The surface this nanobody covers is mostly helical, and it brings together residues from near both ends of the target, a metallopeptidase from the TACK group (the sequence may be a single domain of it). Aliphatic and aromatic side chains lie among charged and polar ones there.

Target sequence: MEDRFKALVVWLILNGKTEKALELLARHYGVDKPKLRVGLPKGKRRKAFGCYTAKDKVISVLNGETLKQPFVILHEFYHHLRTNVDMKHKGTEKYADKFAEDYIQAYKRIGKINNQEKVSFERN

Starting nanobody: EVQLVESGGGLVQPGGSLRLSCAASGFTLLDPAVGWFRQAPGQEREFVALIDVLTGVTDYEDSAKGRFTISRDNAKNTVYLQMNSLKPEDTGVYFCAASRLFTSKASDYIYWGQGTQVTVSS

Predicted starting complex, target first:
């Protein structure tokens, strides 16, 4: 169950359905859906591929290509998820990376299972 | 063993409606993604719509948006494709298929039904 949900989220982002992915994430974790914007705030350009602005609950990404990058979207969603937690910035970035990677690995696991089942079915 | 059986195809006039059913059996507890694909004579199977059976999330090819609705009845292990405002270009054999991955790529689908004919003509 958990891996399939994470894989679905990753697929949606990869395929340009990032608003739908954010709807699913918000519903799953019981939080407001964050706003999504192309273009980084002043002072953030050339420093990151994405950022999260807690005041307005906005995920901003560098450009249209970044909208389809699960690592960036999920990293910033983690910050949205933890907006009311007083955490050190360094530790928060480590957990945001882990959160995004867990989703991506789930996608890879489900893809592997699907390929194994397909190969097994075709040989029978 | 997974088996998929389509039904509900037929002949209909332009602007008409059809409801296709995909009855499934033999699935494991890993609820699959179920997709509908259509194939016109001399063409490859083309993605139409898909649904993640567990979460209810759907996706549609562009020409189907606003006209087709994919849905599920988990108690009956059945997925439906409601097709409204049918056009002659919708004519083809409609296949349901299942995958462990939420995907619009036909090559990712493992189990396929035998197909049901949909013909839209005057």
């Amino acid at each position: 169950m958990e891996d399939r949900f994470k894989a679905l989220v990753v697929w949606l982002i990869l395929n340009g359905k990032t608003e739908k992915a954010l709807e699913l994430l918000a519903r799953h974790y019981g939080v407001d859906k964050p706003k999504l914007r192309v273009g980084l705030p002043k002072g953030k350009r050339r420093k990151a591929f994405g950022c999260y602005t807690a005041k307005d609950k906005v995920i901003s990404v560098l450009n249209g290509e970044t909208l389809k990058q699960p690592f960036v979207i999920l990293h910033e969603f983690y910050h949205h998820l933890r907006t009311n937690v007083d955490m050190k910035h360094k530790g928060t970035e480590k957990y945001a990376d882990k959160f995004a990677e867990d989703y991506i690995q789930a996608y890879k696991r489900i893809g592997k299972i699907n390929n194994q089942e397909k190969v097994s079915f075709e040989r029978n | 063993e997974v088996q998929l059986v389509e039904s509900g195809g037929g002949l209909v006039q332009p602007g008409g409606s059809l409801r296709l059913s995909c009855a499934a059996s033999g699935f494991t507890l890993l609820d699959p993604a179920v997709g509908w694909f259509r194939q016109a004579p001399g063409q490859e199977r083309e993605f139409v719509a898909l649904i993640d059976v567990l979460t209810g999330v759907t996706d549609y090819e562009d020409s189907a948006k606003g006209r087709f609705t994919i849905s599920r009845d988990n108690a009956k292990n059945t997925v439906y494709l409601q097709m409204n405002s049918l056009k002659p270009e919708d004519t083809g054999v409609y296949f349901c298929a299942a995958s462990r991955l939420f995907t619009s790529k036909a090559s990712d689908y493992i189990y396929w039904g035998q197909g049901t004919q949909v013909t839209v003509s005057s």

All structures and outcomes here are computed predictions, and none comes from an experiment. Numbering runs sequentially along each chain, without an antibody scheme. Each mutant is built on and compared with the reference, meaning the best design so far, initially the starting nanobody. Mutations are always in the binder.

## Mutant 1: T103L, S104W

T103L with S104W scores far below the reference. Both original CDR3 residues only graze target W11, and the mutant cannot be placed reliably on the target, so its contacts are unknown. Two larger side chains may crowd this part of the loop, though either alone could be responsible.

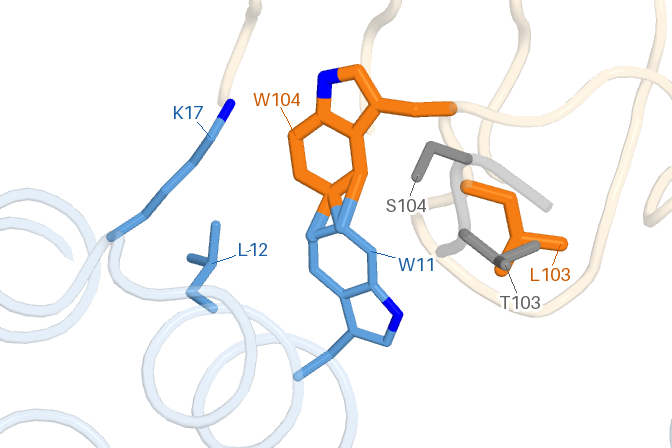
T103L and S104W near target W11, L12 and K17, with old side chains in gray, new ones in orange and target residues in blue. Only one of the repeated predictions is pictured each time, with dashes for its possible hydrogen bonds; only those that persist from model to model count as bonds in the text.

## Mutant 2: T55M, R100Q, F102V

The combination of T55M, R100Q and F102V is predicted to bind much worse. In the reference, CDR2 T55 rests against target L8, CDR3 R100 forms a salt bridge with target E117, and CDR3 F102 lies against target L8 and W11. No dependable pose emerges for the mutant. Glutamine gives up the charge and valine much of the hydrophobic surface, so both losses may contribute.

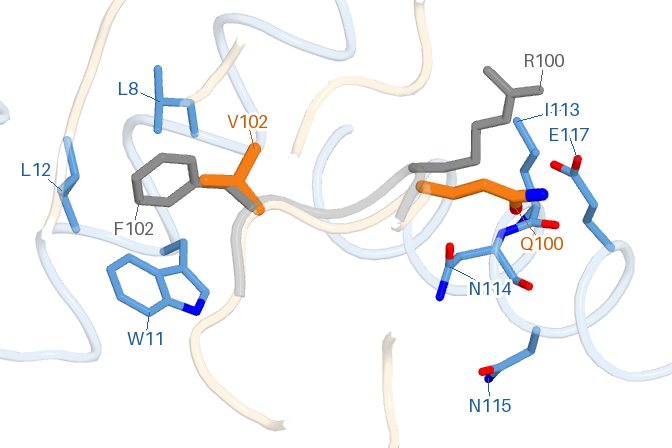
R100Q and F102V overlaid on the reference pose, near target L8, W11, N114 and E117.

## Mutant 3: F102W, I110Q

With F102W and I110Q, the design underperforms heavily in silico. Binder I110, in CDR3, normally nestles against target N114, E117, K118 and F121. Glutamine makes that contact polar, while tryptophan needs more room beside target L8 and W11. Either could explain why the complex becomes uncertain.

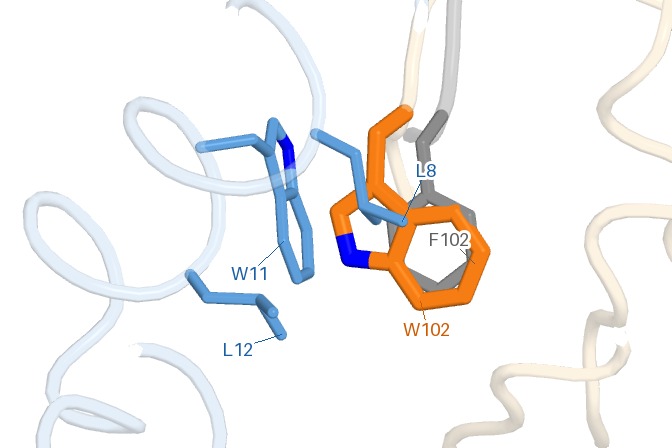
F102W superimposed on the reference pose, beside target L8, W11 and L12.

## Mutant 4: R100Q, F102M, Y109E

R100Q, F102M and Y109E together score well below the reference. The charge that pairs with target E117 goes again, and flexible methionine replaces the ring beside target W11. Binder Y109 only brushes target K118. A glutamate there could pair with that lysine in principle, but there is no trustworthy pose to show it.

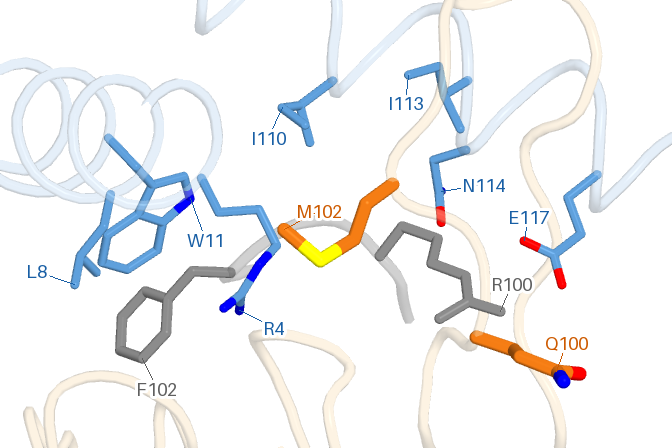
F102M and R100Q laid onto the reference pose, with target L8, W11, N114 and E117.

## Mutant 5: V57F, R100N, I110R

Predicted binding is far worse with V57F, R100N and I110R. CDR2 V57 fits against target L8 and L24, where phenylalanine may be too large. Asparagine cannot keep the salt bridge to target E117, and arginine puts a positive charge where isoleucine met target K118 and F121. These are only candidate causes, since the new contacts are unresolved.

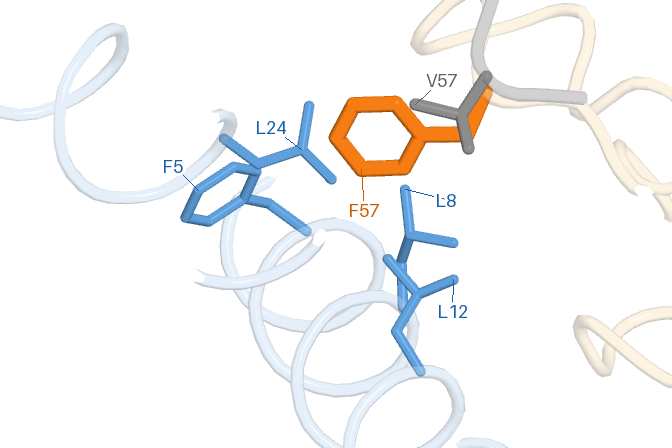
V57F overlaid on the reference pose, among target F5, L8, L12 and L24.

## Mutant 6: D52E, L54Y, S104I

The D52E, L54Y and S104I mutant underperforms by a wide margin in silico. CDR2 D52 forms a salt bridge with target R4 and touches target L8. Binder L54 skims target M1 and R4, much as binder S104 skims target W11. All three replacements are larger, so crowding could be why the mutant finds no clear position.

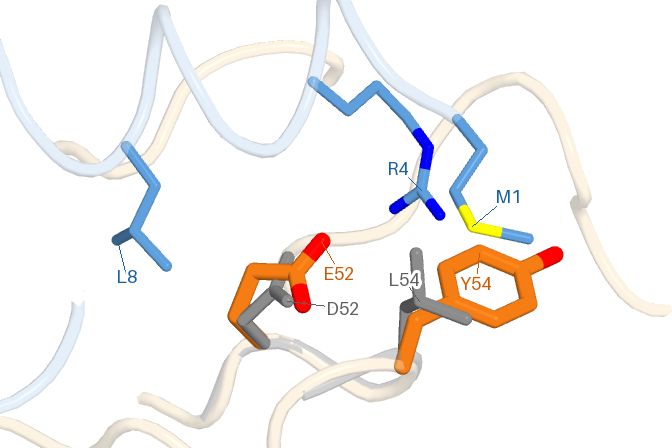
L54Y and D52E placed on the reference pose, near target M1, R4 and L8.

## Mutant 7: D31W, D59E

D31W plus D59E is predicted to bind far worse. CDR1 D31 has a backbone hydrogen bond with target R4, and CDR2 D59 forms a salt bridge with target K17. The mutant's placement is uncertain. Tryptophan's bulk may interfere, or glutamate's extra length may spoil the pairing despite keeping the charge.

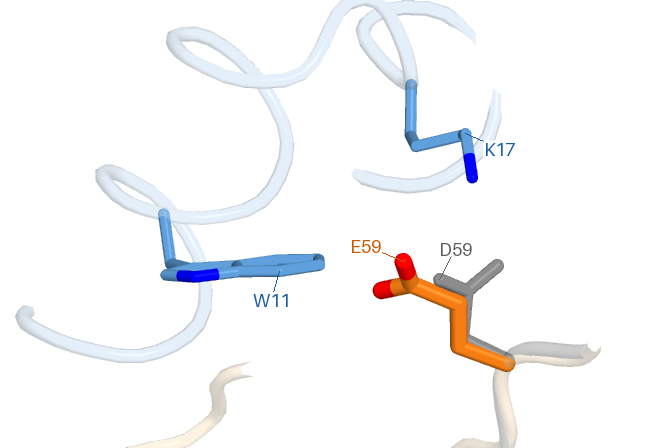
D59E superimposed on the reference pose, with target W11 and K17.

## Mutant 8: D31G, R100D

Combining D31G and R100D puts the design far below the reference. An acid replaces the arginine that paired with target E117, which could turn attraction into repulsion. Glycine may also loosen CDR1 where it meets target R4. Without a reliable complex, neither idea can be checked.

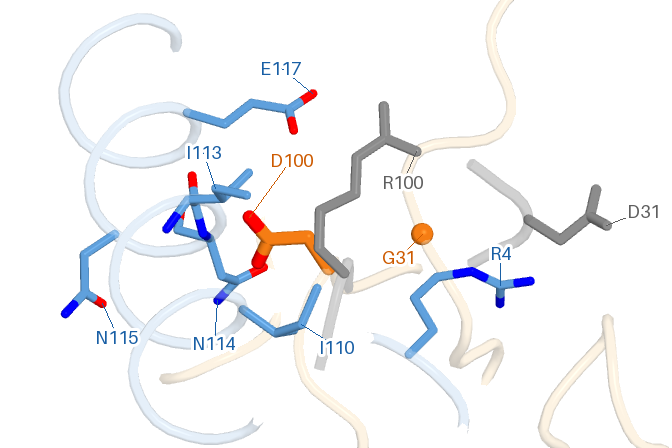
R100D and D31G laid onto the reference pose, near target R4, N114 and E117.

## Mutant 9: L30I, S104T

L30I with S104T outperforms the reference in silico. Where serine only grazed target W11, binder T104 now sits against it. CDR1 L30 had a marginal contact with target R4, and I30 has no consistent contact. Framework K65 of the binder also comes close to target K17, a potentially unfavorable meeting of like charges.

Threonine's added methyl plausibly reaches the target's indole ring without the bulk of the tryptophan or isoleucine tried earlier. However, I30 could be helping through loop shape, so neither mutation gets sole credit. Both carry forward in the new reference.

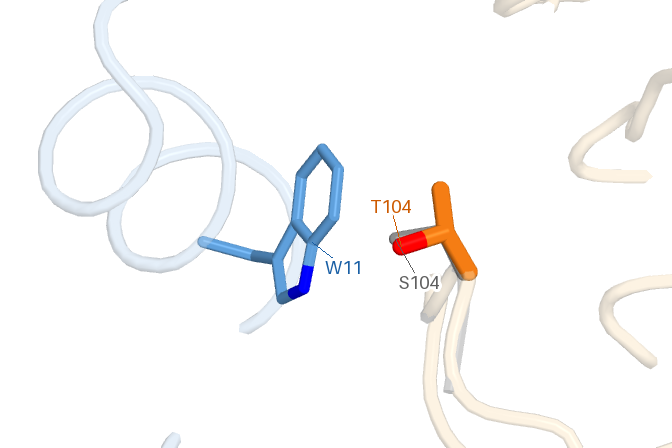
S104T beside target W11.

## Mutant 10: D31S, P32Y, L54D

Adding D31S, P32Y and L54D gives a design that scores above the reference. Binder S31 keeps the backbone hydrogen bond with target R4. CDR1 P32 hardly reached that arginine, whereas Y32 hydrogen-bonds to target E117. Binder L54 rests on target M1 in the current reference, while D54 only skims target M1 and R4. Elsewhere, binder R100 gains a backbone hydrogen bond with target R4.

Tyrosine's reach and hydroxyl suit a glutamate partner, making it an attractive explanation, but its effect is not isolated. All three mutations join L30I and S104T in the reference.

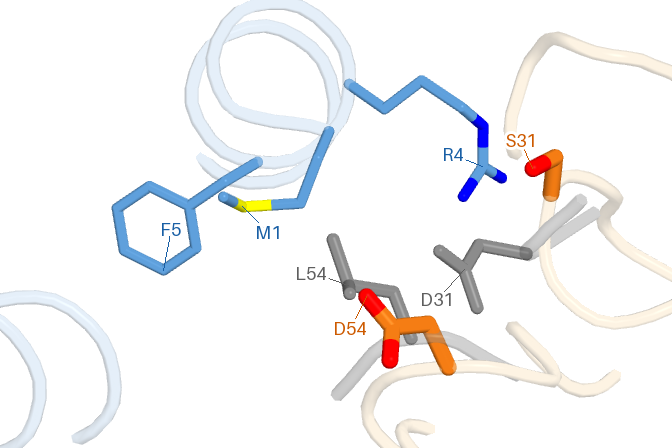
L54D and D31S near target M1, R4 and F5.

## Mutant 11: D52E, F102E

D52E with F102E is predicted to bind much worse than the updated reference. The acid paired with target R4 grows longer, and a carboxylate replaces the ring against target L8 and W11. No clear binding mode remains. Burying a charge on that hydrophobic patch is likely costly, although D52E also appeared in mutant 6 and may share the blame.

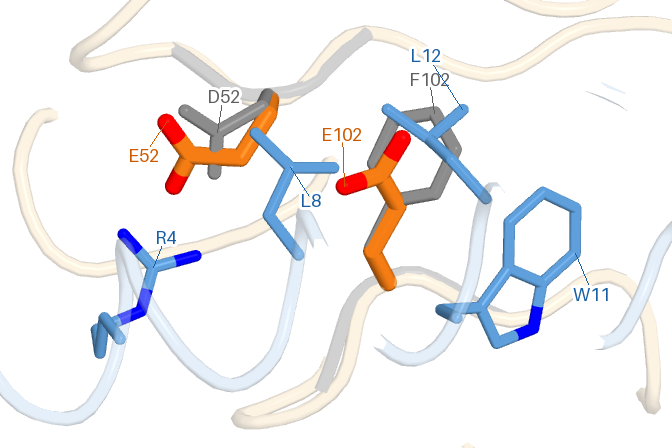
F102E and D52E overlaid on the reference pose, with target R4, L8, W11 and L12.

## Mutant 12: S99E, Y109G, I110Q

In silico, S99E, Y109G and I110Q together underperform badly. CDR3 S99 hydrogen-bonds to target N114, and glutamate may not fit the same space. Glycine removes a side chain that brushed target K118 and could make the loop floppier, while glutamine again replaces the hydrophobic contact with target F121. The resulting interface is too uncertain to read.

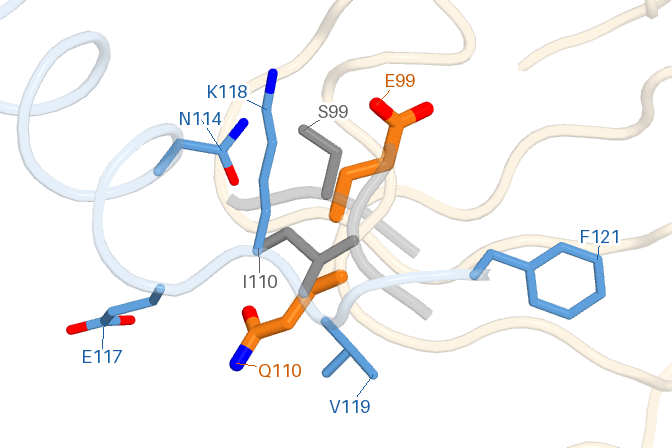
I110Q and S99E near target N114, E117, K118 and F121.

## Mutant 13: D59T, S99F, I110V

The mutant carrying D59T, S99F and I110V scores far below the reference. Threonine lacks the charge that paired with target K17, and phenylalanine has no hydroxyl to offer target N114. Valine shortens the side chain facing target F121. With no settled pose and two harsher mutations alongside it, valine's own effect stays unknown.

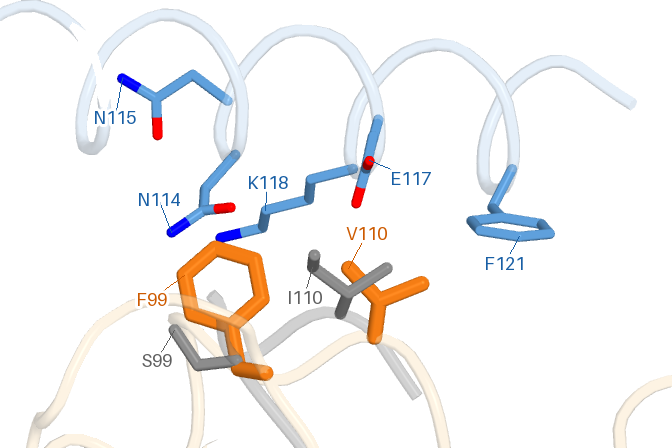
I110V and S99F beside target N114, E117, K118 and F121.

## Mutant 14: V57T, A106E, I110K

V57T, A106E and I110K make predicted binding much worse. Threonine brings a hydroxyl to the position facing target L8 and L24, and lysine could be repelled by target K118. Binder A106 has no stable target contact, so contacts say little about its replacement. The mutant's orientation is undetermined, perhaps because hydrophobic contact sites have become polar.

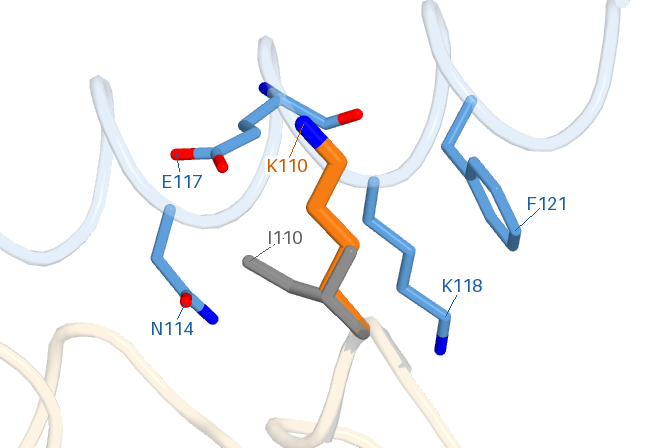
I110K placed on the reference pose, with target N114, E117, K118 and F121.

## Mutant 15: Y32R, Y111M

Y32R paired with Y111M strongly underperforms in silico. Both binder tyrosines hydrogen-bond to target E117, and CDR3 Y111 also lies against that glutamate and target F121. Methionine has neither the hydroxyl nor the ring. Arginine might seem a natural partner for glutamate, but no credible pose supports that pairing here.

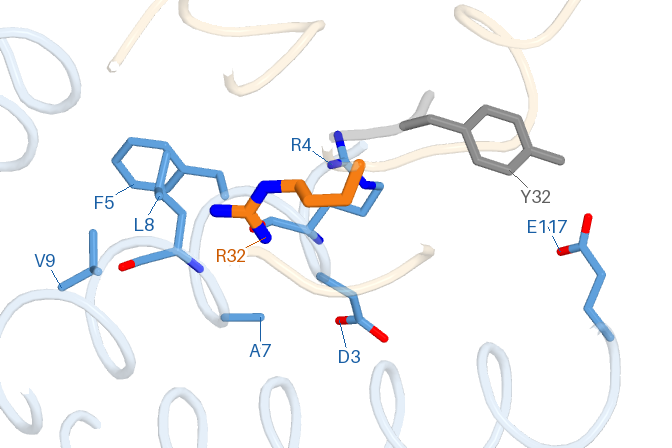
Y32R superimposed on the reference pose, near target R4, L8 and E117.

## Mutant 16: S31E, V57S

With S31E and V57S, the design scores far below the reference. Binder S31 has the backbone hydrogen bond with target R4, and the mutant is too poorly placed to tell whether glutamate adds a salt bridge. Serine offers target L8 and L24 less hydrophobic surface than valine, which may account for part of the drop.

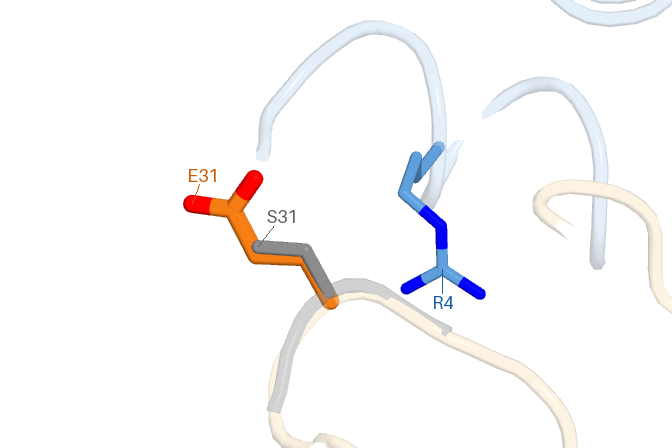
S31E laid onto the reference pose, beside target R4.

## What the predictions favor

The best design is mutant 10, which carries L30I, D31S, P32Y, L54D and S104T. It is predicted to bind far better than the start, with a confidently modelled interface.

Final sequence: EVQLVESGGGLVQPGGSLRLSCAASGFTLISYAVGWFRQAPGQEREFVALIDVDTGVTDYEDSAKGRFTISRDNAKNTVYLQMNSLKPEDTGVYFCAASRLFTTKASDYIYWGQGTQVTVSS

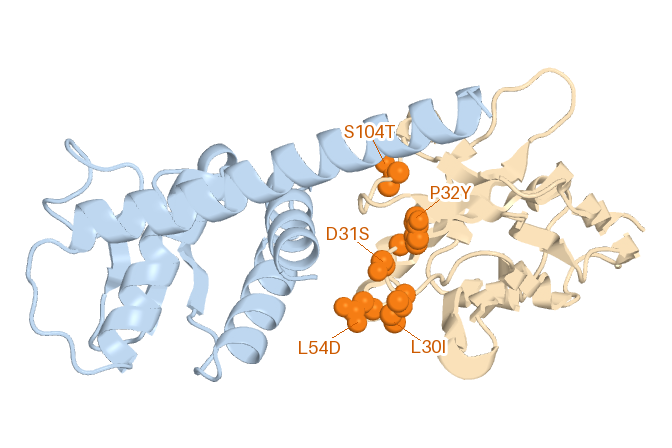
The whole final complex, with the target in pale blue, the binder in pale orange and side chains that differ from the start as orange spheres.

The predictions favor closely fitted hydrophobic contacts. Binder T55, V57, F102 and T104 cover the target patch of L8, W11 and L24, with phenylalanine at 102 and compact branched side chains at the others. Binder L101 meets target Y107 and I110, while the binder's own I110 lies along target N114, E117, K118 and F121.

Around these, they favor matched polar partners: binder aspartates at 52 and 59 for target R4 and K17, a small hydroxyl at binder 99 for target N114, and binder R100, Y32 and Y111 for target E117. Binder S31, T58, R100, F102, S107 and D108 take part in backbone hydrogen bonds with the target, so loop shape probably matters too.

They disfavor combinations that remove the positive charge at binder 100, replace F102, put polar residues at 57 or 110, or add substantial bulk at 31, 57, 99 or 104. Every mutant changes several positions, so these are patterns across combinations. Both predicted gains come from changing lightly engaged or peripheral positions while keeping the salt bridges and the central hydrophobic side chains.